The target is a BolA family transcriptional regulator from Pseudomonadota, or possibly one domain of it. The binder is an antibody Fv, numbered sequentially along each chain.

Target sequence: MMDQDVIKNAIIAAVPDAEVTILDPMNDGVHLQCVVIAPSLEQYSRVERQKLVNNSIKQYFDSGELHALGIKIKTK

Starting design: VH: QVQLQQSGAEVKKPGESLKISCKGSGYDFTDYYYGWVRQMPGKGLEWMGIIHPGLGIIRYSPSFQGQVTISADKSISTAYMQWSSLKASDTAMYYCARLGPPSGKPGRKSSDFGYDIWGQGTMVTVSS VL: DIQMTQSPSTLSASVGDRVTITCRASQSVEFLLAWYQQKPGKAPKLLIYQTDDLESGVPSRFSGSESGTEFTLTISSLQPDDFATYYCQQAYNNPITFGQGTKLEIK

The predicted pose of the binder on its target:
């Protein structure tokens, strides 16, 4: 199981003002939901926000350490 | 084509057993959770429980724990709901639904924890 | 268990109207809230997940929002196809729970 702090820190490195919460609604350690709150992302479109955050953690999907992570982005 | 096909309507008597099915096609059946939802005539939706055939996870609503059995057969991509002894109060429409998982890759569309594909429903009528 | 309370139970409206339906959670559900549309004799259809994300193929006149534990489904300009029953559903914690439904009828 991947350390959730690794995910949080990767997102914060890309979006320094981000507040990141990781949820496990199924309590299965596999299907996770991430909530990212970052006012700085308001300057980007919804598609651009998603790409920026997704790219920050892409390596963990490529390595297989992450199986499934939903990403909810808020600017306020 | 992604779909869930449920078994046909059932007319049963109290005390009889019943097993209804929900077959997934057009995708990898074992990668998803499948929920079961009851709708009594003229009433709302009630979540009964959920199964992940690939992970072997089964969970029940407390309201239905011990009253039904949820199972799956991965080899034929089918989930099941089963009663050992039906009651007249089991008369309802029963839906199965696939839980939209969070994306497995950045940029992939998903319906994160929404039930995105529903079966057509199985009407179960239990009467003397 | 998280209770989901919808209001109103029935709403009468005309084509072209702006319609709002609300759903209150008994505790925080962290944006993990979905809206479904159901027409008579048909399975529910997912409209919105995670409070305000539109499911593919759903018209843009549907939108979702939240304030605290209160969630709102809005239809900006009602169309004939929109007369149906609407359910909210929290996806935060088991057991999964639905609101009791809101029937949207032709005025």
């Amino acid at each position: 199981m991947m350390d959730q702090d690794v995910i949080k820190n990767a997102i914060i490195a890309a979006v320094p003002d981000a507040e990141v919460t990781i949820l496990d609604p199924m309590n299965d350690g596999v299907h996770l939901q991430c909530v990212v709150i970052a006012p700085s992302l308001e300057q980007y479109s919804r598609v651009e926000r998603q790409k920026l955050v997704n790219n920050s953690i892409k390596q963990y999907f490529d390595s297989g350490e992450l199986h499934a992570l939903g990403i909810k982005i808020k600017t306020k | 084509q992604v779909q869930l096909q449920q078994s046909g309507a059932e007319v049963k008597k109290p005390g009889e057993s019943l097993k209804i099915s929900c077959k997934g096609s057009g995708y990898d059946f074992t990668d998803y959770y499948y929920g079961w939802v009851r709708q009594m005539p003229g009433k709302g939706l009630e979540w009964m429980g959920i199964i992940h055939p690939g992970l072997g996870i089964i969970r029940y609503s407390p309201s239905f724990q011990g009253q039904v059995t949820i199972s799956a057969d991965k080899s034929i991509s089918t989930a099941y709901m089963q009663w050992s002894s039906l009651k007249a109060s089991d008369t309802a429409m029963y839906y199965c639904a696939r839980l939209g998982p969070p994306s497995g890759k950045p940029g992939r569309k998903s319906s994160d924890f929404g039930y995105d594909i529903w079966g057509q429903g199985t009407m179960v009528t239990v009467s003397s | 268990d998280i209770q989901m309370t919808q209001s109103p139970s029935t709403l009468s409206a005309s084509v072209g109207d702006r319609v709002t339906i609300t759903c209150r959670a008994s505790q925080s559900v962290e944006f993990l809230l979905a809206w479904y549309q159901q027409k008579p004799g048909k399975a529910p259809k997912l409209l919105i997940y995670q409070t305000d994300d539109l499911e593919s193929g759903v018209p843009s006149r549907f939108s979702g929002s939240e304030s605290g534990t209160e969630f709102t489904l809005t239809i900006s300009s009602l169309q004939p196809d929109d007369f149906a029953t609407y359910y909210c559903q929290q996806a935060y914690n088991n057991p999964i729970t639905f609101g009791q439904g809101t029937k949207l009828e032709i005025k």

The site spans a loop carrying Pro25, Met26 and Asp28 and the neighbouring strands, with Arg46, Lys72 and Lys74 supplying positive charge. Antibody residues are labelled heavy or light throughout, and unlabelled residues are the target's. All structures and binding changes here come from computation, not measurement. Each round modifies the reference, the best design so far.

## Round 1

Heavy Ser103Glu + light Phe31Tyr + light Tyr92Leu is predicted to boost binding. Light Tyr31 keeps the phenylalanine's contact with Val35 and adds Lys72 and Lys74, whose long aliphatic stems suit an aromatic face. Heavy Glu103 gives up a backbone hydrogen bond to Leu69, and light Leu92 only grazes Leu23 and Pro25. The tyrosine is the likeliest contributor, though it is not tested alone. This variant becomes the reference.

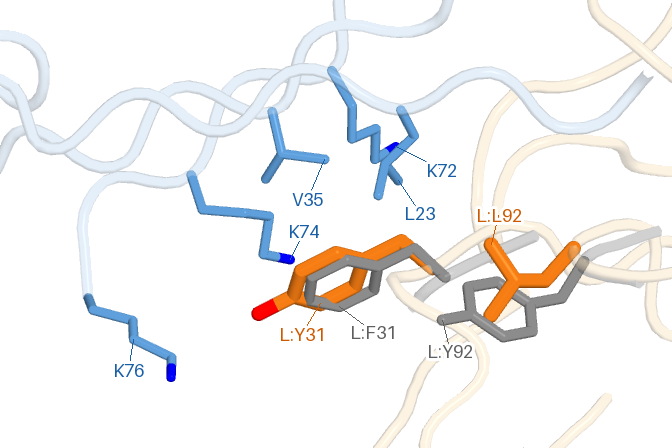
Light Phe31Tyr and Tyr92Leu near Leu23, Val35, Lys72 and Lys74, with old side chains gray, new ones orange and target residues blue. These views use one predicted model apiece and draw its polar contacts as dashes; the text goes by what most predictions agree on, which may be fewer bonds.

## Round 2

With heavy Asp31Ser + heavy Arg108Ile, predicted affinity is higher than the reference's. Heavy position 31 makes no lasting contact either way. The arginine made none either, but heavy Ile108 lies against Val47, Gln50 and Lys51 on a target helix, where a nonpolar group plausibly fits better than another positive charge. Heavy Pro102 loses contacts, while heavy Glu103 gains hydrogen bonds to His31 and His67, and heavy Gly104 pairs with the His67 backbone. Both substitutions carry forward.

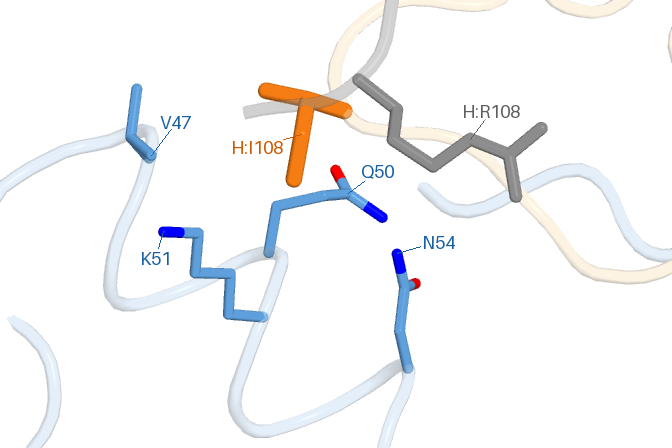
Heavy Arg108Ile beside Val47, Gln50, Lys51 and Asn54, with the old binder laid onto the new pose.

## Round 3

For heavy Ser111Leu + light Tyr31Met, modelled binding is much weaker than the reference's. Heavy Leu111 reaches His31, Ala68 and Leu69, where serine touched nothing steadily, but heavy Gly104, Pro106 and Ile108 each lose a contact. The added bulk may displace the CDR-H3 loop. Light Met31 meets Lys72 and Lys74 but lets go of Val35. The reference stands.

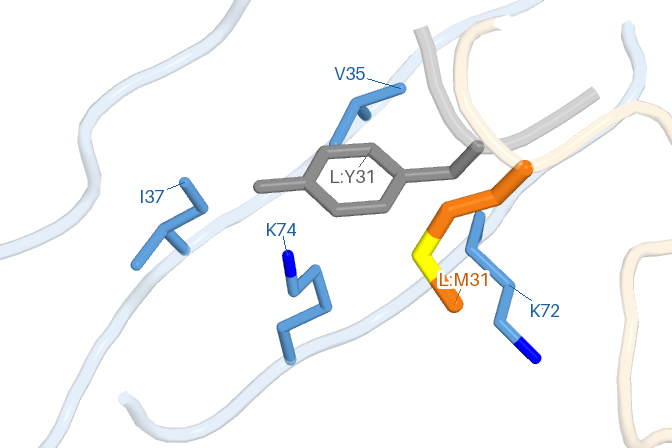
Light Tyr31Met among Val35, Ile37, Lys72 and Lys74.

## Round 4

In the model, heavy Ser111Leu + light Tyr31Met + light Asn94Tyr appears to compromise binding severely. Light Tyr94 covers Met26 and hydrogen-bonds to its backbone, both new contacts for this position. However, the pose shifts, heavy Ile50 leaves Met26 and heavy Pro106 stops packing against Asn54. Light Met31 again misses Val35. The extra tyrosine does not rescue the previous pair, and nothing is kept.

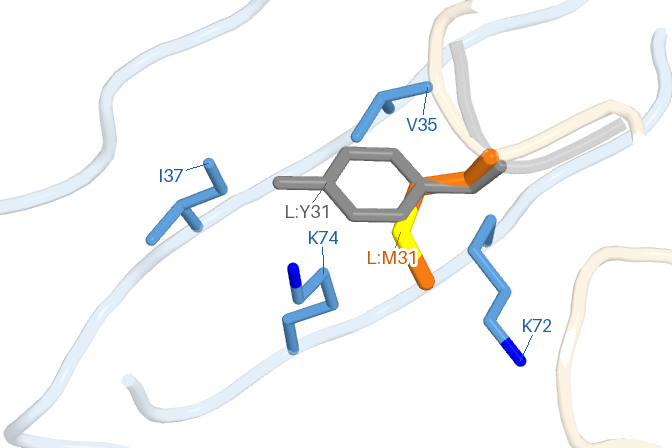
Light Tyr31Met in this variant, with Val35, Ile37, Lys72 and Lys74.

## Round 5

Heavy Pro106Leu + heavy Ile108Glu + light Glu30Phe gives far lower predicted affinity. In the reference, heavy Pro106 nestles among Asn54, Ile57, Phe61 and Ile71, with a backbone hydrogen bond to Asn54. Leucine keeps the packing but not that bond. Heavy Glu108 trades Val47 and Lys51 for a salt bridge to Arg46, and light Phe30 meets Leu23 as the glutamate did. The loop's backbone pairing changes and heavy Asp112 loses its contacts, so I suspect a less favourable loop shape. We keep the reference.

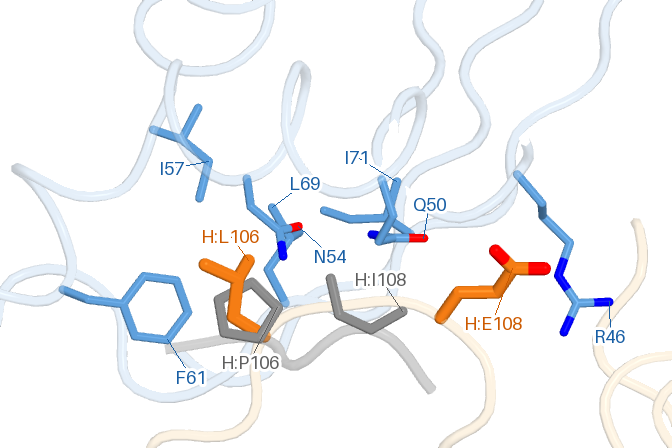
Heavy Pro106Leu and Ile108Glu against Arg46, Gln50, Asn54, Ile57, Phe61 and Ile71.

## Round 6

The heavy Leu99Ile + heavy Asp112Asn + light Glu30Val variant has computed binding on par with the reference. Heavy Ile99 sits more firmly on Met26, although heavy Ile50 loses it. Heavy Asn112 gives up the aspartate's packing on Gly70 and hydrogen bond to the Ile71 backbone, while heavy Pro102 regains contacts. Light Val30 still meets Leu23. Gains and losses may simply cancel, and the reference is unchanged.

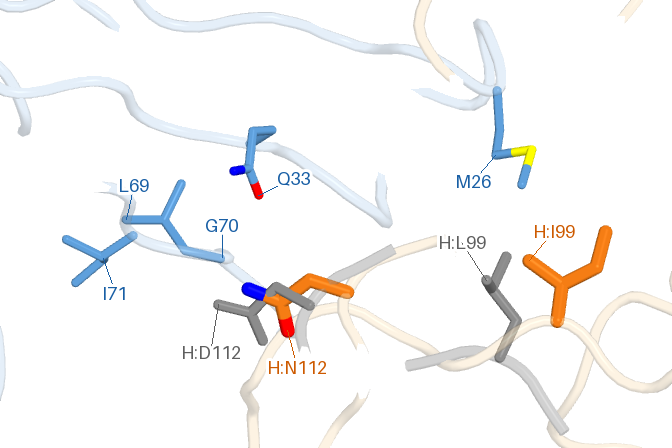
Heavy Asp112Asn and Leu99Ile near Met26, Gln33, Gly70 and Ile71.

## Round 7

Heavy Lys105Tyr + light Gln50Trp + light Asp53Gln is expected to weaken binding. Light Trp50 covers more surface but drops the hydrogen bond to Gln33, and neutral light Gln53 cannot replace the salt bridges to Arg46 and Lys72. Heavy Tyr105 leaves Phe61 and a salt bridge with Asp62 to lie on Asn54. Extra aromatic surface seems a poor exchange for these specific pairings, and the variant is set aside.

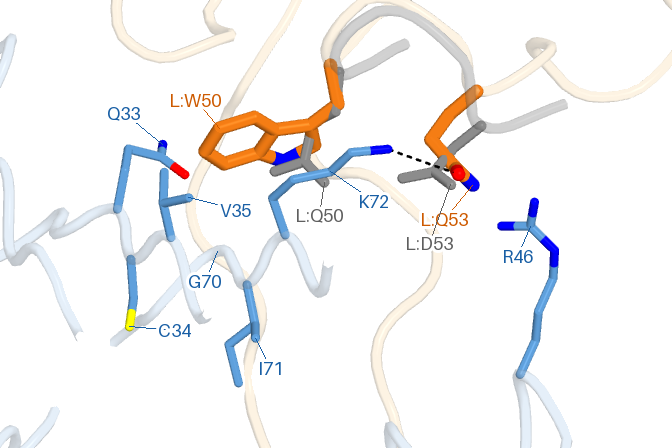
Light Gln50Trp and Asp53Gln facing Gln33, Val35, Arg46, Ile71 and Lys72.

## Round 8

With heavy Ser111Pro + light Leu92Tyr, predicted affinity falls sharply. The restored light Tyr92 rests on Leu23, which leucine only brushed. Heavy Pro111, like the serine, makes no steady contact, yet the same loop loses a hydrogen bond to His67 and packing against Ile57 and Val47. Proline's restricted backbone may distort CDR-H3 from within. Neither substitution is kept.

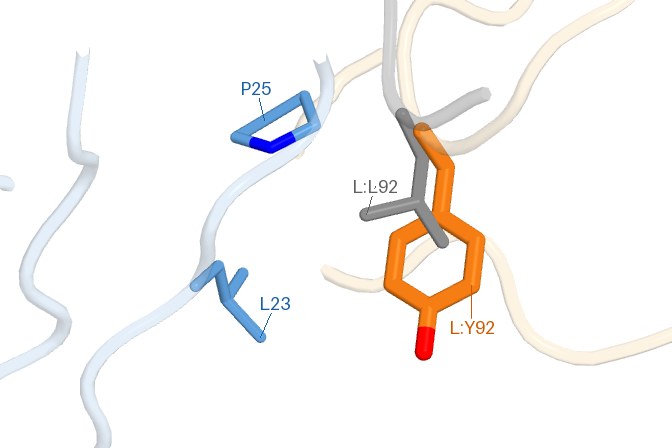
Light Leu92Tyr beside Leu23 and Pro25.

## Round 9

For heavy Ser111Leu + light Asn94Tyr, modelled binding is far weaker than the reference's. This time heavy Leu111 finds no partner. Light Tyr94 again reaches Met26, apparently crowding its neighbours: heavy Ile50 loses Met26 and heavy Arg59 loses its bond to the Asn27 backbone. Light Tyr31 is intact here, so a large loss does not require the methionine of rounds 3 and 4. The reference holds.

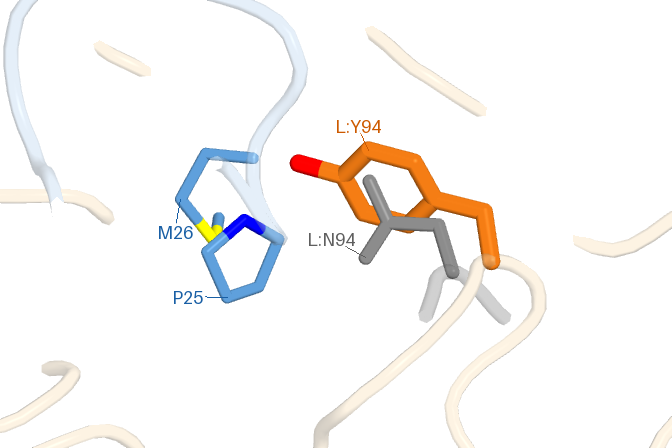
Light Asn94Tyr next to Pro25 and Met26.

## Round 10

Heavy Glu103Leu + heavy Lys105Pro appears, by calculation, to improve binding. Heavy Leu103 stays against His67 without the glutamate's two hydrogen bonds, and heavy Pro105 stays against Phe61 without the salt bridge to Asp62. Heavy Leu55 gains Val30 and heavy Phe113 gains His31. Exposed polar pairs often barely repay the cost of shedding water, and a second consecutive proline may preorganize the loop. This becomes the reference.

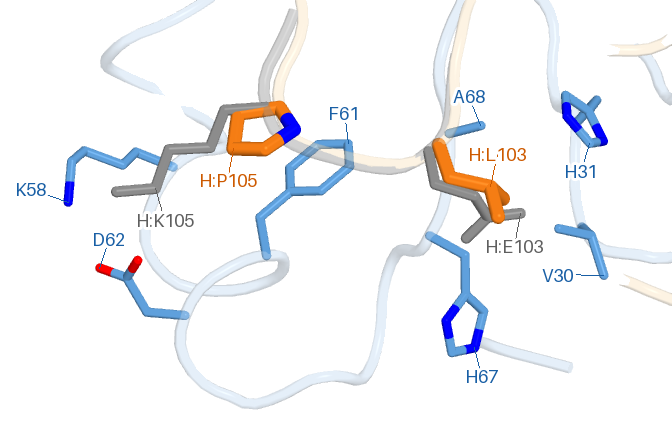
Heavy Glu103Leu and Lys105Pro near His31, Phe61, Asp62 and His67.

## Round 11

Heavy Pro102Gly + heavy Phe113Val has lower predicted affinity than the new reference. The ring of heavy Phe113 spans Pro25, His31, Leu32 and Gln33, whereas valine reaches only Gln33. Heavy position 102 is peripheral either way, but glycine may loosen the loop, and heavy Pro101 and Asp112 do lose contacts along Leu69 to Ile71. Both substitutions are dropped.

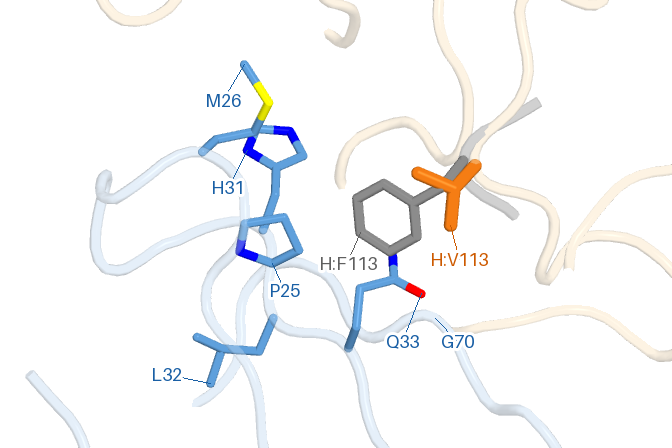
Heavy Phe113Val beside Pro25, His31, Leu32 and Gln33.

## Round 12

The heavy Leu55Tyr + heavy Pro106Thr variant is computed to bind much more weakly. Heavy Tyr55 adds His31 to the existing Val30 contact, but heavy Thr106 loses everything the proline held at Asn54, Ile57, Phe61 and Ile71. Heavy Leu99, Pro101 and Leu103 also lose contacts. Together with round 5, this suggests that proline supplies loop geometry as well as nonpolar surface. The reference stays.

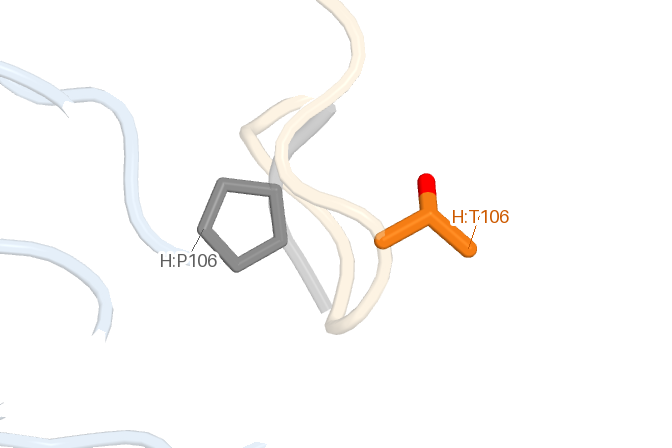
Heavy Pro106Thr, with the old binder laid onto the new pose and no target residue close enough to draw.

## Round 13

Heavy Tyr33Phe + light Asp53Gly is predicted to compromise binding. Heavy Phe33 still lies on Met26 and His31 but lacks the hydroxyl that bonded to Asp28. Light Gly53 forfeits the salt bridges to Arg46 and Lys72, as glutamine did in round 7. Each removes a well-matched polar partner, so the cost cannot be assigned to one. Neither carries forward.

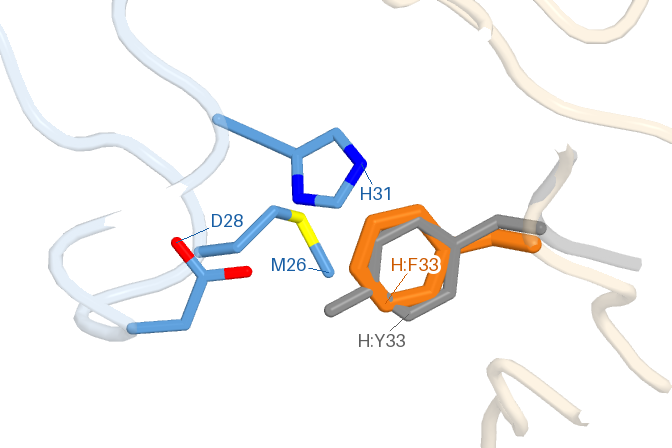
Heavy Tyr33Phe with Met26, Asp28 and His31.

## Round 14

With heavy Asp112Thr + heavy Phe113Gln, modelled affinity is far lower. Heavy Thr112 loses Gly70 and the bond to Ile71, and heavy Gln113 retains only Gln33 from the ring's broad footprint. Heavy Pro101, Leu103 and Gly104 lose contacts too. Since round 6 tolerates losing the aspartate's contacts, I lean toward the missing ring as the larger problem. The reference is retained.

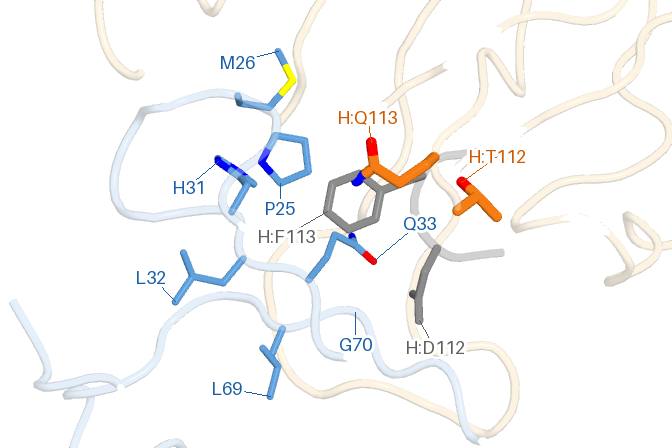
Heavy Phe113Gln and Asp112Thr near Pro25, His31, Leu32, Gln33 and Gly70.

## Round 15

For heavy Gly107Thr + light Leu32Lys, predicted binding is weaker than the reference's. Heavy Thr107 preserves the backbone bond to Asn54, and light Lys32 keeps Pro25 and Gln33 while adding a hydrogen bond to the latter. These local contacts do not explain the decline, though heavy Ile50, Leu103 and Phe113 each lose a partner elsewhere. The variant is not adopted.

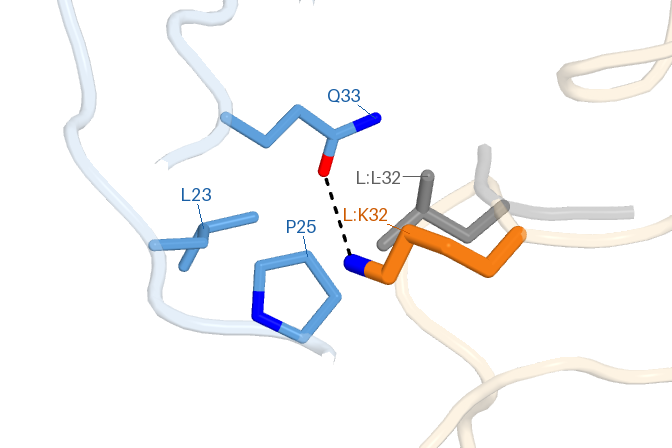
Light Leu32Lys near Leu23, Pro25 and Gln33.

## Round 16

Heavy Leu103Asp + heavy Gly107Arg + light Leu32Phe appears to reduce binding in the model. Heavy Asp103 recovers hydrogen bonds to His31 and His67, heavy Arg107 keeps the Asn54 bond, and light Phe32 extends to Leu23. But heavy Leu55 loses Val30, and heavy Phe113 slides from His31 and Leu32 toward Met26. This partly reverses round 10, hinting that a carboxylate by the histidines is less useful than it looks. The reference remains.

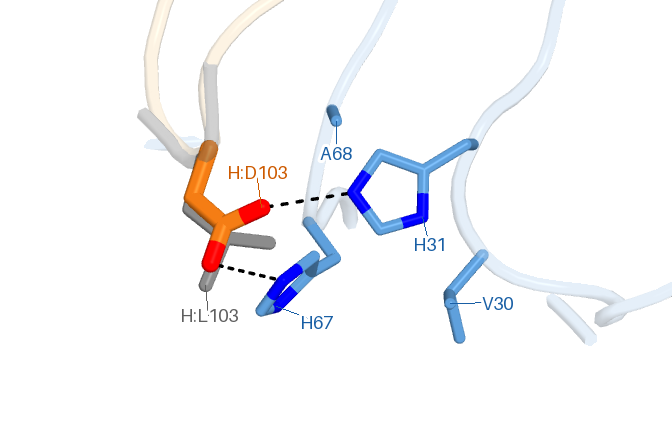
Heavy Leu103Asp among Val30, His31, His67 and Ala68.

## Round 17

Heavy Pro105Lys + light Glu30Val + light Tyr31Phe gives lower computed affinity. Both light substitutions preserve their contacts, with Leu23 and with Val35 and Lys74 respectively. Heavy Lys105 still meets Phe61 and regains the Asp62 salt bridge, but sits close to the like charge of Lys58. That repulsion, lost rigidity or the missing tyrosine hydroxyl could each contribute. None is kept.

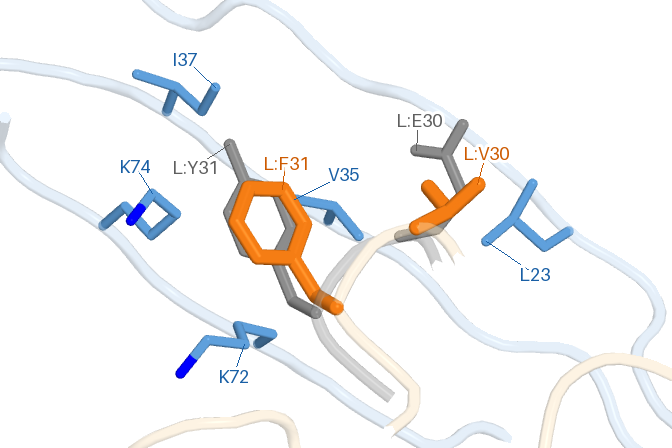
Light Tyr31Phe and Glu30Val near Leu23, Val35, Lys72 and Lys74.

## Round 18

The heavy Tyr33Gly + light Asp52Asn + light Asn93Gly variant has much weaker predicted binding. Heavy Gly33 abandons Met26, Asp28 and His31, and heavy Ile50 and Leu99 also lose Met26, so the pocket around that methionine seems to come apart. Light Asn52 reduces a salt bridge with Lys72 to a hydrogen bond, while light Gly93 loses only a glancing touch on Pro25. The reference is unchanged.

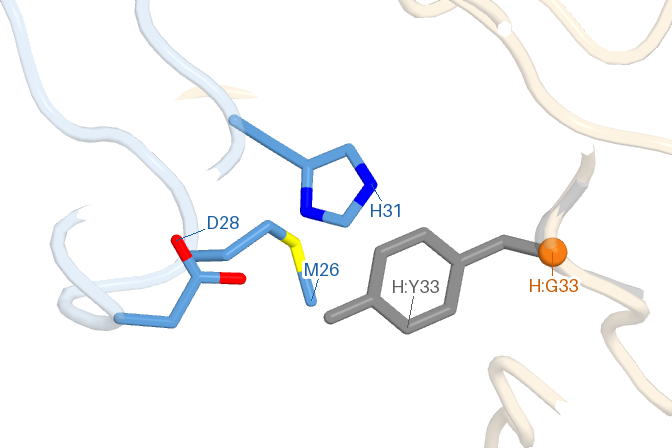
Heavy Tyr33Gly opposite Met26, Asp28 and His31.

## The resulting design

The best design is that of round 10, with a confidently modelled interface and far stronger predicted binding than the start. It carries heavy Asp31Ser + Ser103Leu + Lys105Pro + Arg108Ile and light Phe31Tyr + Tyr92Leu.

Final design: VH: QVQLQQSGAEVKKPGESLKISCKGSGYDFTSYYYGWVRQMPGKGLEWMGIIHPGLGIIRYSPSFQGQVTISADKSISTAYMQWSSLKASDTAMYYCARLGPPLGPPGIKSSDFGYDIWGQGTMVTVSS VL: DIQMTQSPSTLSASVGDRVTITCRASQSVEYLLAWYQQKPGKAPKLLIYQTDDLESGVPSRFSGSESGTEFTLTISSLQPDDFATYYCQQALNNPITFGQGTKLEIK

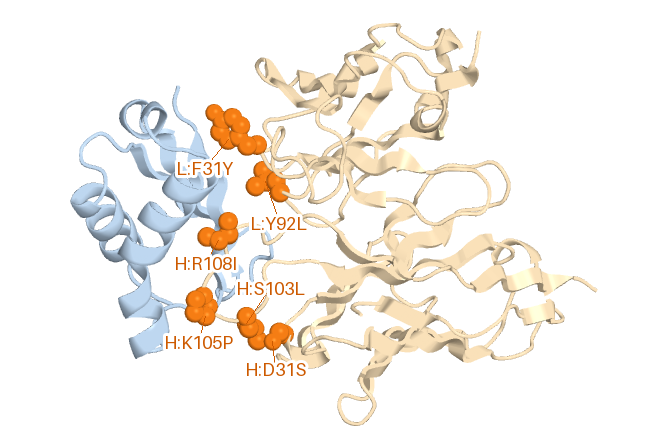
The whole final complex, target pale blue and binder pale orange, with side chains that differ from the start as orange spheres.

## What the target wants

Because substitutions come in groups, these preferences are inferences. The predictions favor a nonpolar pocket for Met26, built from heavy Tyr33, Ile50 and Leu99, with the tyrosine hydroxyl reaching Asp28. Beside it they favor an aromatic ring at heavy 113, spanning Pro25 and His31 to Gln33.

Along CDR-H3 they favor nonpolar side chains on a well-defined backbone: heavy Leu103 on His67, Pro105 and Pro106 by Phe61, and Ile108 on Val47 and Lys51. Small heavy Gly107 and Ser111 are best left alone. Every variant replacing that serine has much weaker predicted binding, although the serine itself makes no steady contact.

On the light chain, they favor Tyr31 over Val35 and Lys74, Gln50 bonded to Gln33, and acidic residues at 52 and 53 facing the target's Lys72 and Arg46. They disfavor shrinking the aromatic anchors, neutralizing those acids, or adding bulk and exposed polar pairs that gain a local contact while unsettling the packing around it.